Scientist: The target is a peptidyl-prolyl cis-trans isomerase, with this sequence: MNVPWAITNTSDGKDADLDIDPAKTYHAIINTTMGEIEIELLAQIAPLTVNNFVFLSEEGFYDGVVFHRVIPEFMIQTGDPTGTGTGSAGYRFKDEFDKNTTFDRTGVLAMANSGPGTNGSQFFLTVESTPHLNYKHTIFGYIVNGQEIADAISIAPTEGANKPITEISINSITIKTE

The starting minibinder is: MLRFIELLDDNRVKLIFEDEKGELKEIYVSTIEEAEKVFEKYEVPEKAKRFVRMFVRTLEYLASR

Predicted complex (target, then binder):
Amino acid sequence: MNVPWAITNTSDGKDADLDIDPAKTYHAIINTTMGEIEIELLAQIAPLTVNNFVFLSEEGFYDGVVFHRVIPEFMIQTGDPTGTGTGSAGYRFKDEFDKNTTFDRTGVLAMANSGPGTNGSQFFLTVESTPHLNYKHTIFGYIVNGQEIADAISIAPTEGANKPITEISINSITIKTE
Amino acid sequence: MLRFIELLDDNRVKLIFEDEKGELKEIYVSTIEEAEKVFEKYEVPEKAKRFVRMFVRTLEYLASR
């Protein structure tokens, strides 16, 4: 697999020097083709993961990326720029688990992976409690507005490997501090 | 050519470079100073430099807690 960092000389105009301050409150506004989802990011619990997500968002990495796998009563998954579920950001990093932070509610933002320590760019948002995922996926945010948008995406008609028949994608992700 | 970046459990960042013969070289950094020396010696894309700096700073913060 080619390393994304080395393959283009393109500037997307969103160059950002993003060192997050874990003492600040960060929100992400995910503008999707079906509406907006607002998420509180858990910078004190998962600082590496939140830093990665903020970095990729501010770089425009997620702009135009599809929700490639959506499953009713479970979750919606995105963050693969290839749209296939096999793409990567060209790096991987360790999990950030907290014993008191679990999939015990809907609206959890978590990293997709292919086993321990394989976080890259893919993430998912739950539409149901999913405790079987506890301590297998880093949780780094909670939906605070727009759960109904995530719910609607989750029940979109699909084909093949749970890929929406009508494309649903991220237009942009805006990071807000407060 | 930079091929891969990995954050290790021991608070190091591993950078994997490939030369023209396809041979891989692993270089490890744990501080900003070390990272900047690698950037001076090896061709690293600007986006990758920002990513490495971000992670090294975060790891330093976590180590100081």

Colleague: Every structure and every effect on binding here is computed by a prediction model rather than measured.

Scientist: What does Met54→Ile do in the binder's second helix?

Colleague: Predicted binding is about the same, so the starting design remains the parent. Both side chains are hydrophobic, but neither design is placed reliably enough to assign contacts.

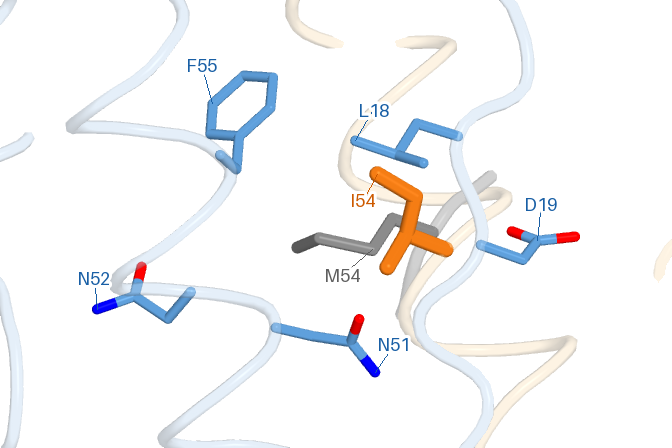
Met54→Ile, with the old side chain gray, the new one orange, and target residues including Asn51, Asn52 and Phe55 blue. Throughout, dashed lines are the polar contacts of just the one model drawn; the text follows the consensus of the predictions, so the two can differ.

Scientist: And Glu6→Thr, in the binder's first strand?

Colleague: Expected affinity hardly moves. Threonine suits strands, but trading the acid for it leaves the binding position uncertain.

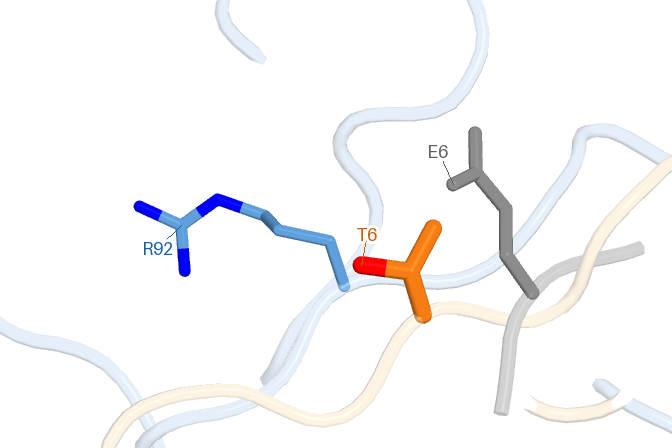
Glu6→Thr, with target Arg92.

Scientist: What about Met1→Val, where that strand begins?

Colleague: The model sees little difference. Even with this shorter, branched side chain, no dependable pose emerges.

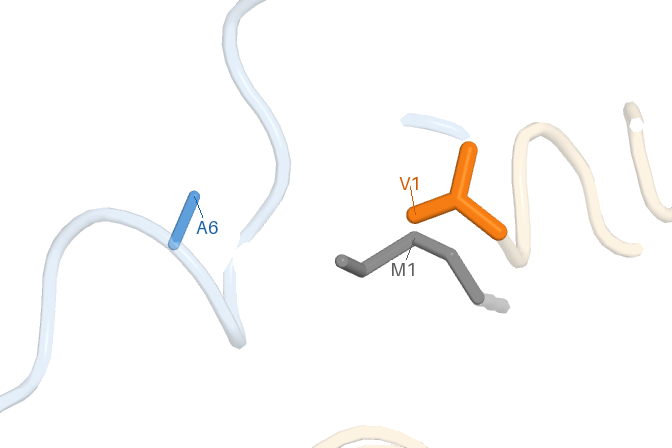
Met1→Val, with target Ala6.

Scientist: How does Phe55→Lys fare in the binder's second helix?

Colleague: It is predicted to weaken binding. Replacing an aromatic ring with a charge may cost hydrophobic packing, though there are no trustworthy contacts to confirm that.

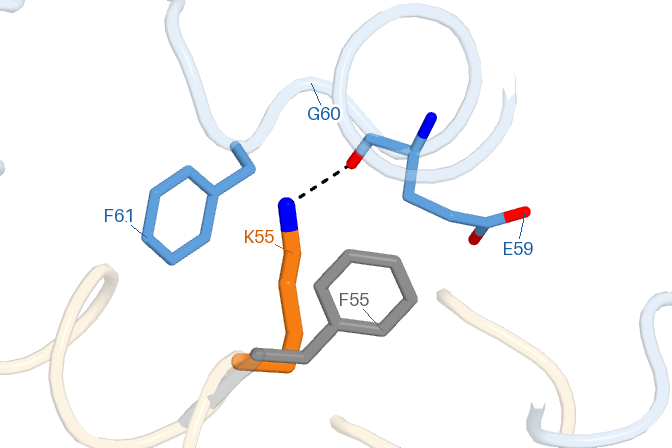
Phe55→Lys, with the old binder overlaid on the new pose beside target Glu59, Gly60 and Phe61.

Scientist: And Leu2→Met, in the first strand?

Colleague: Predicted binding is essentially unchanged. One hydrophobic residue replaces another, and the docking stays unresolved.

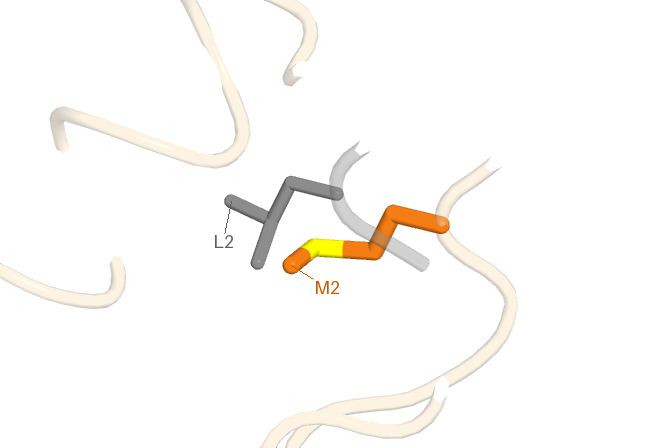
Leu2→Met, with no target residue near enough to draw.

Scientist: What happens with Met54→Lys, in the second helix?

Colleague: This variant is less likely to bind, by the model. Since isoleucine is tolerated, the position probably prefers a nonpolar side chain, but the poses are too uncertain to show why.

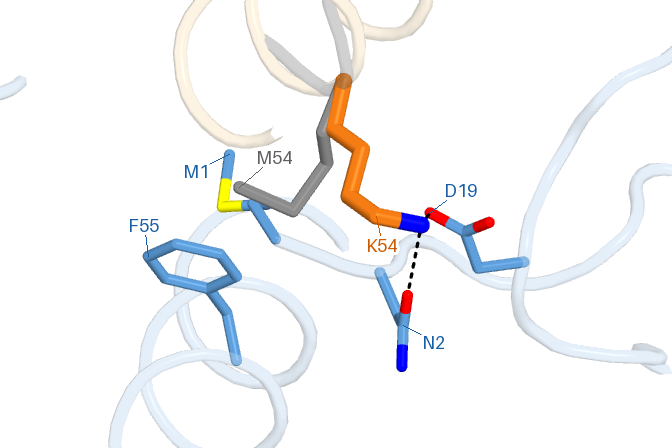
Met54→Lys, with the old binder overlaid on the new pose beside target Met1, Asn2, Asp19 and Phe55.

Scientist: And Ile5→Tyr, in the first strand?

Colleague: It is expected to reduce affinity. A bulky ring may fit less well than branched isoleucine, although no reliable pose supports that guess.

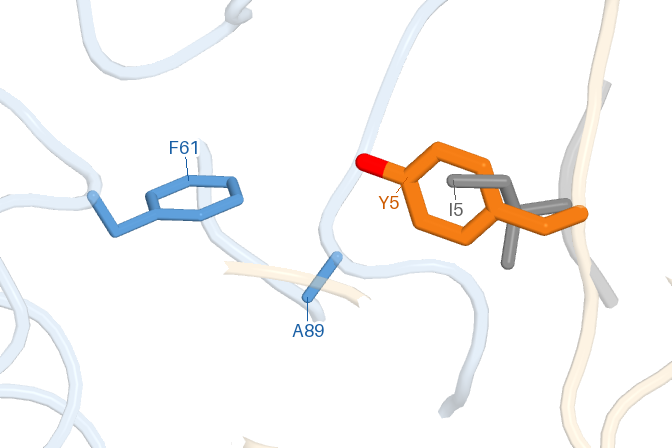
Ile5→Tyr, with the old binder overlaid on the new pose beside target Phe61 and Ala89.

Scientist: What about Pro45→Glu, in a binder loop?

Colleague: This step is roughly neutral for predicted binding. Adding flexibility and charge does not settle where the binder sits, and the parent is still the starting design.

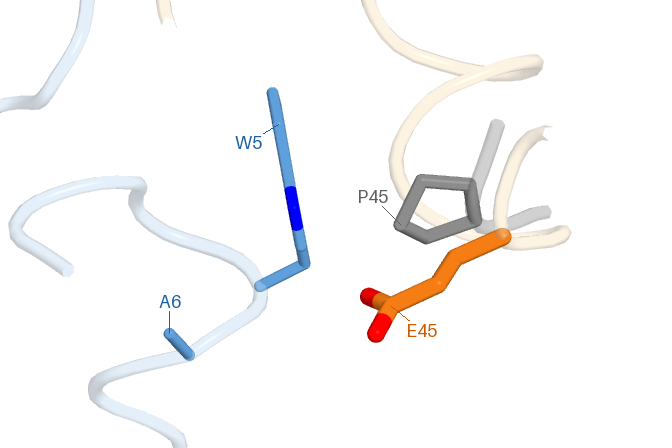
Pro45→Glu, with target Trp5 and Ala6.

Scientist: And Phe51→Met, in the second helix?

Colleague: The modelled interface improves greatly, and this becomes the parent. The binder now has a confident placement, with its Met51 nestled against target Pro4, Trp5, Phe55 and Tyr91. Flexible methionine plausibly adapts to this largely aromatic patch where a rigid ring cannot.

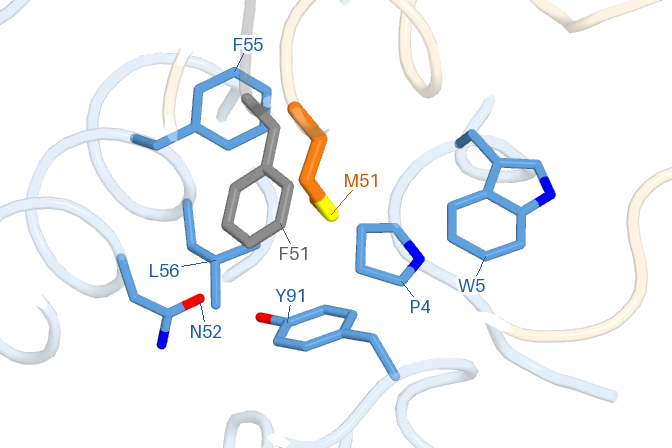
Phe51→Met, with target residues including Pro4, Trp5, Phe55 and Tyr91.

Scientist: Further along that helix, what does Leu62→Ile do?

Colleague: It is predicted to strengthen binding and is carried forward. Both residues rest against target Pro47, so the contacts alone don't explain the gain. Branching nearer the backbone may suit the proline ring better.

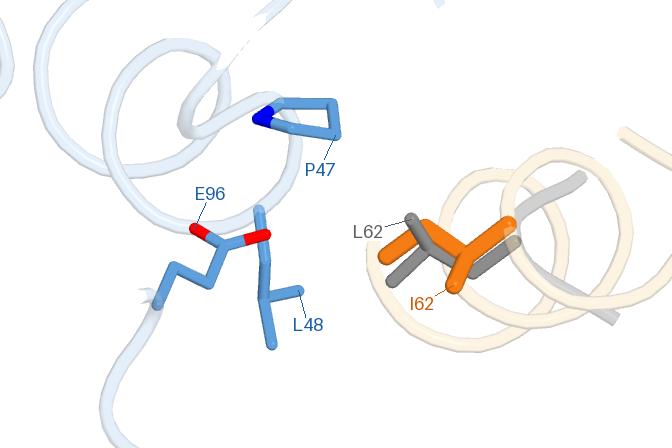
Leu62→Ile, with target Pro47, Leu48 and Glu96.

Scientist: How about Asp9→Gly, in the loop after the first strand?

Colleague: Predicted binding is weaker, so aspartate stays. Either residue only grazes target Lys94. Glycine might loosen the loop or remove a mild attraction to that lysine.

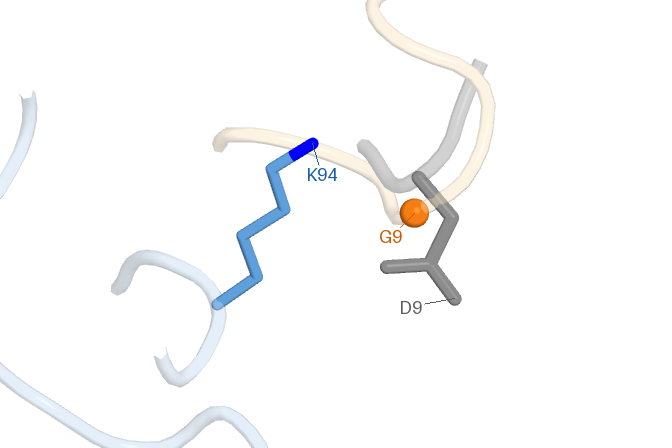
Asp9→Gly, with target Lys94.

Scientist: And Asp9→Glu?

Colleague: Expected affinity is about level, and the parent stands. Glutamate also just brushes target Lys94. It keeps the negative charge and avoids glycine's flexibility, which fits either explanation.

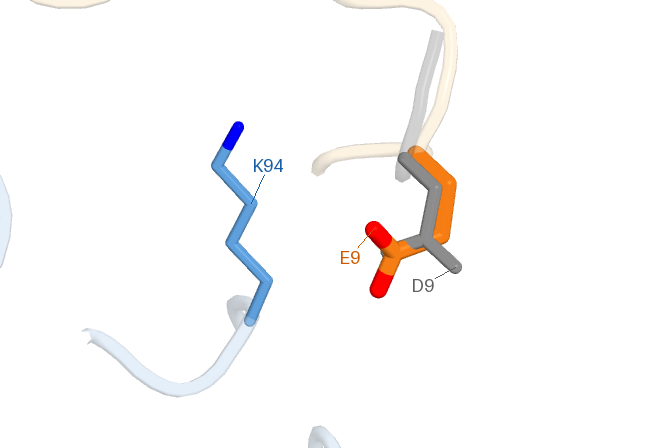
Asp9→Glu, with target Lys94.

Scientist: Back in the second helix, what about Met51→Ser?

Colleague: The modelled interface deteriorates sharply, so methionine stays. Serine still meets target Phe55 and Tyr91 but loses Pro4 and Trp5. Binder Lys47 also leaves target Trp5, and binder Tyr61 and Arg65 leave target Pro47. New packing of binder Met54 against target Asn52, and binder Phe55 against target Phe93, does not compensate. Serine seems too small and polar for this patch.

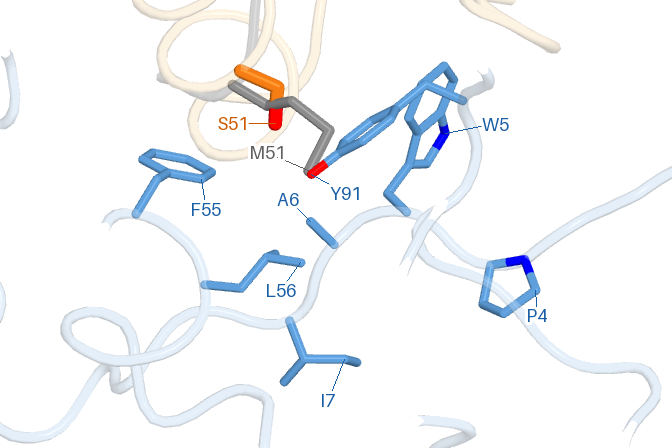
Met51→Ser, with target residues including Pro4, Trp5, Phe55 and Tyr91.

Scientist: What does Leu7→Val do in the first strand?

Colleague: It is expected to enhance affinity greatly, giving a new parent. Valine keeps leucine's packing against target Leu48 and Phe93 and its backbone hydrogen bond to Arg92, and adds another to the backbone of target Lys94. Valine favors strand geometry, which may help the pairing extend.

Elsewhere, binder Met54 gains contact with target Asn52, and binder Phe55 with target Phe93. Binder Arg57 loses its salt bridge to target Asp17, and binder Arg65 its packing against target Pro47.

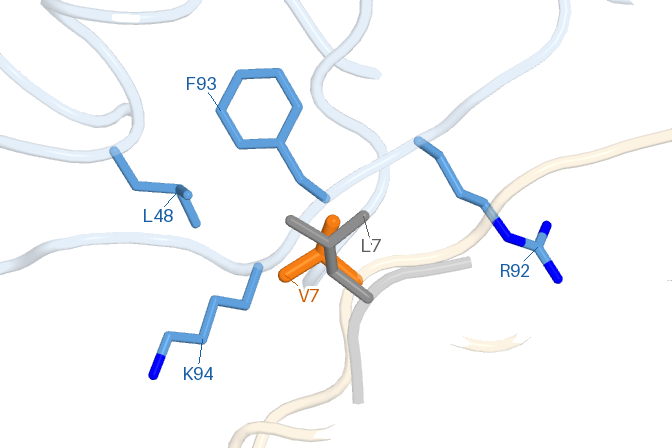
Leu7→Val, with target Leu48, Arg92, Phe93 and Lys94.

Scientist: And Leu59→Phe, in the second helix?

Colleague: Predicted binding is much weaker, and the mutation is dropped. Leucine scarcely reaches target Lys94, whereas phenylalanine lies against target Leu48. However, binder Phe4 loses its packing with target Tyr91 and Arg92, and binder Ile5 its backbone hydrogen bond to target Gly90. The larger ring may lever the first strand away.

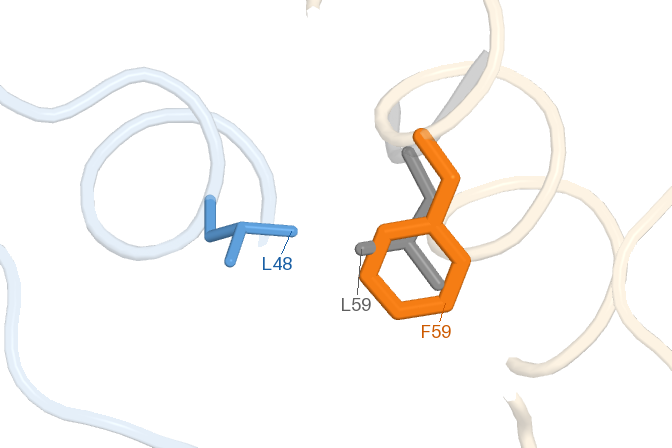
Leu59→Phe, with the old binder overlaid on the new pose beside target Leu48.

Scientist: What about Arg3→Lys, in the first strand?

Colleague: The modelled interface is about as good, so the parent keeps arginine. Arginine sits against target Asn2, while lysine only skims target Met1 and Gly90. That packing apparently matters little, at least when the charge is preserved.

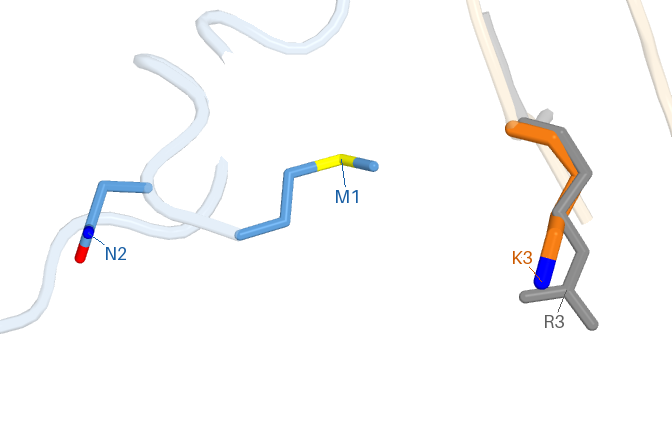
Arg3→Lys, with target Met1 and Asn2.

Scientist: And next to it, Leu2→Glu?

Colleague: This variant is far less likely to bind, by the model, and is not kept. Leucine has only glancing contact with target Asn2, as glutamate does with target Met1 and Asn2. Binder Arg57 regains its salt bridge to target Asp17, but binder Phe4 comes off target Tyr91. A charge here may unsettle the strand. That fits the neutral result for methionine, although that step has a parent with no reliable pose.

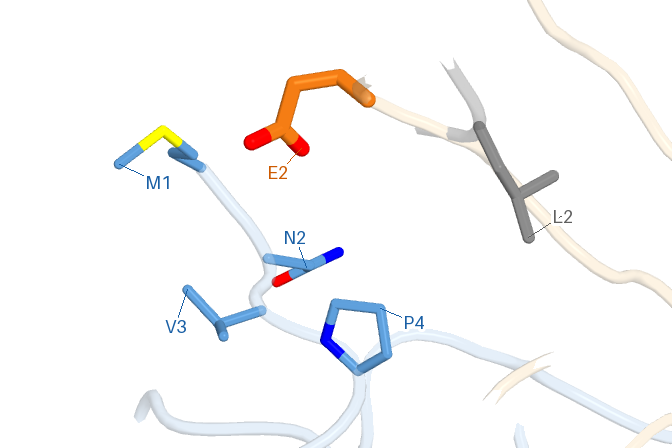
Leu2→Glu, with target Met1, Asn2, Val3 and Pro4.

Scientist: Which design ranks highest overall?

Colleague: The one combining Leu7→Val, Phe51→Met and Leu62→Ile. It has a confidently modelled interface and far stronger predicted binding than the start. Its sequence is: MLRFIEVLDDNRVKLIFEDEKGELKEIYVSTIEEAEKVFEKYEVPEKAKRMVRMFVRTLEYIASR

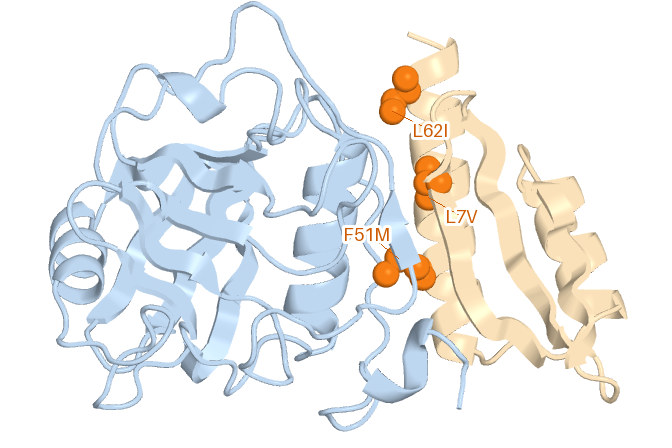
The final complex, with the target pale blue, the binder pale orange, and side chains that differ from the start as orange spheres.

Scientist: So what does this target want from a binder?

Colleague: The predictions favor a strand that pairs with the target's backbone, alongside a helix that covers its hydrophobic patches. In the strand, binder Ile5 and Val7 make backbone hydrogen bonds along target Gly90, Arg92 and Lys94, and compact, branched valine is preferred to leucine at position 7. Binder Phe4 lies over target Gly90 through Arg92, while binder Glu6 forms a salt bridge with that arginine.

On the helix, the model favors flexible, hydrophobic methionine at position 51, against target Trp5, Phe55 and Tyr91. Binder positions 54 and 55 appear to suit nonpolar side chains, with the phenylalanine at 55 meeting target Leu48, Tyr91 and Phe93. Isoleucine is preferred at 62, against target Pro47. Polar contacts surround these: binder Arg50 pairs with target Asp15 and Glu59, binder Arg57 with target Asp19, and binder Thr58 and Tyr61 hydrogen-bond to target Asn51 and Gln44, respectively. No step tests those residues directly.

The predictions disfavor phenylalanine or serine at binder position 51, lysine at 54 or 55, tyrosine at 5, glycine at 9, glutamate at 2 and phenylalanine at 59. In these models, an added contact seems a poor trade when it comes with loosening the strand's hold on the target.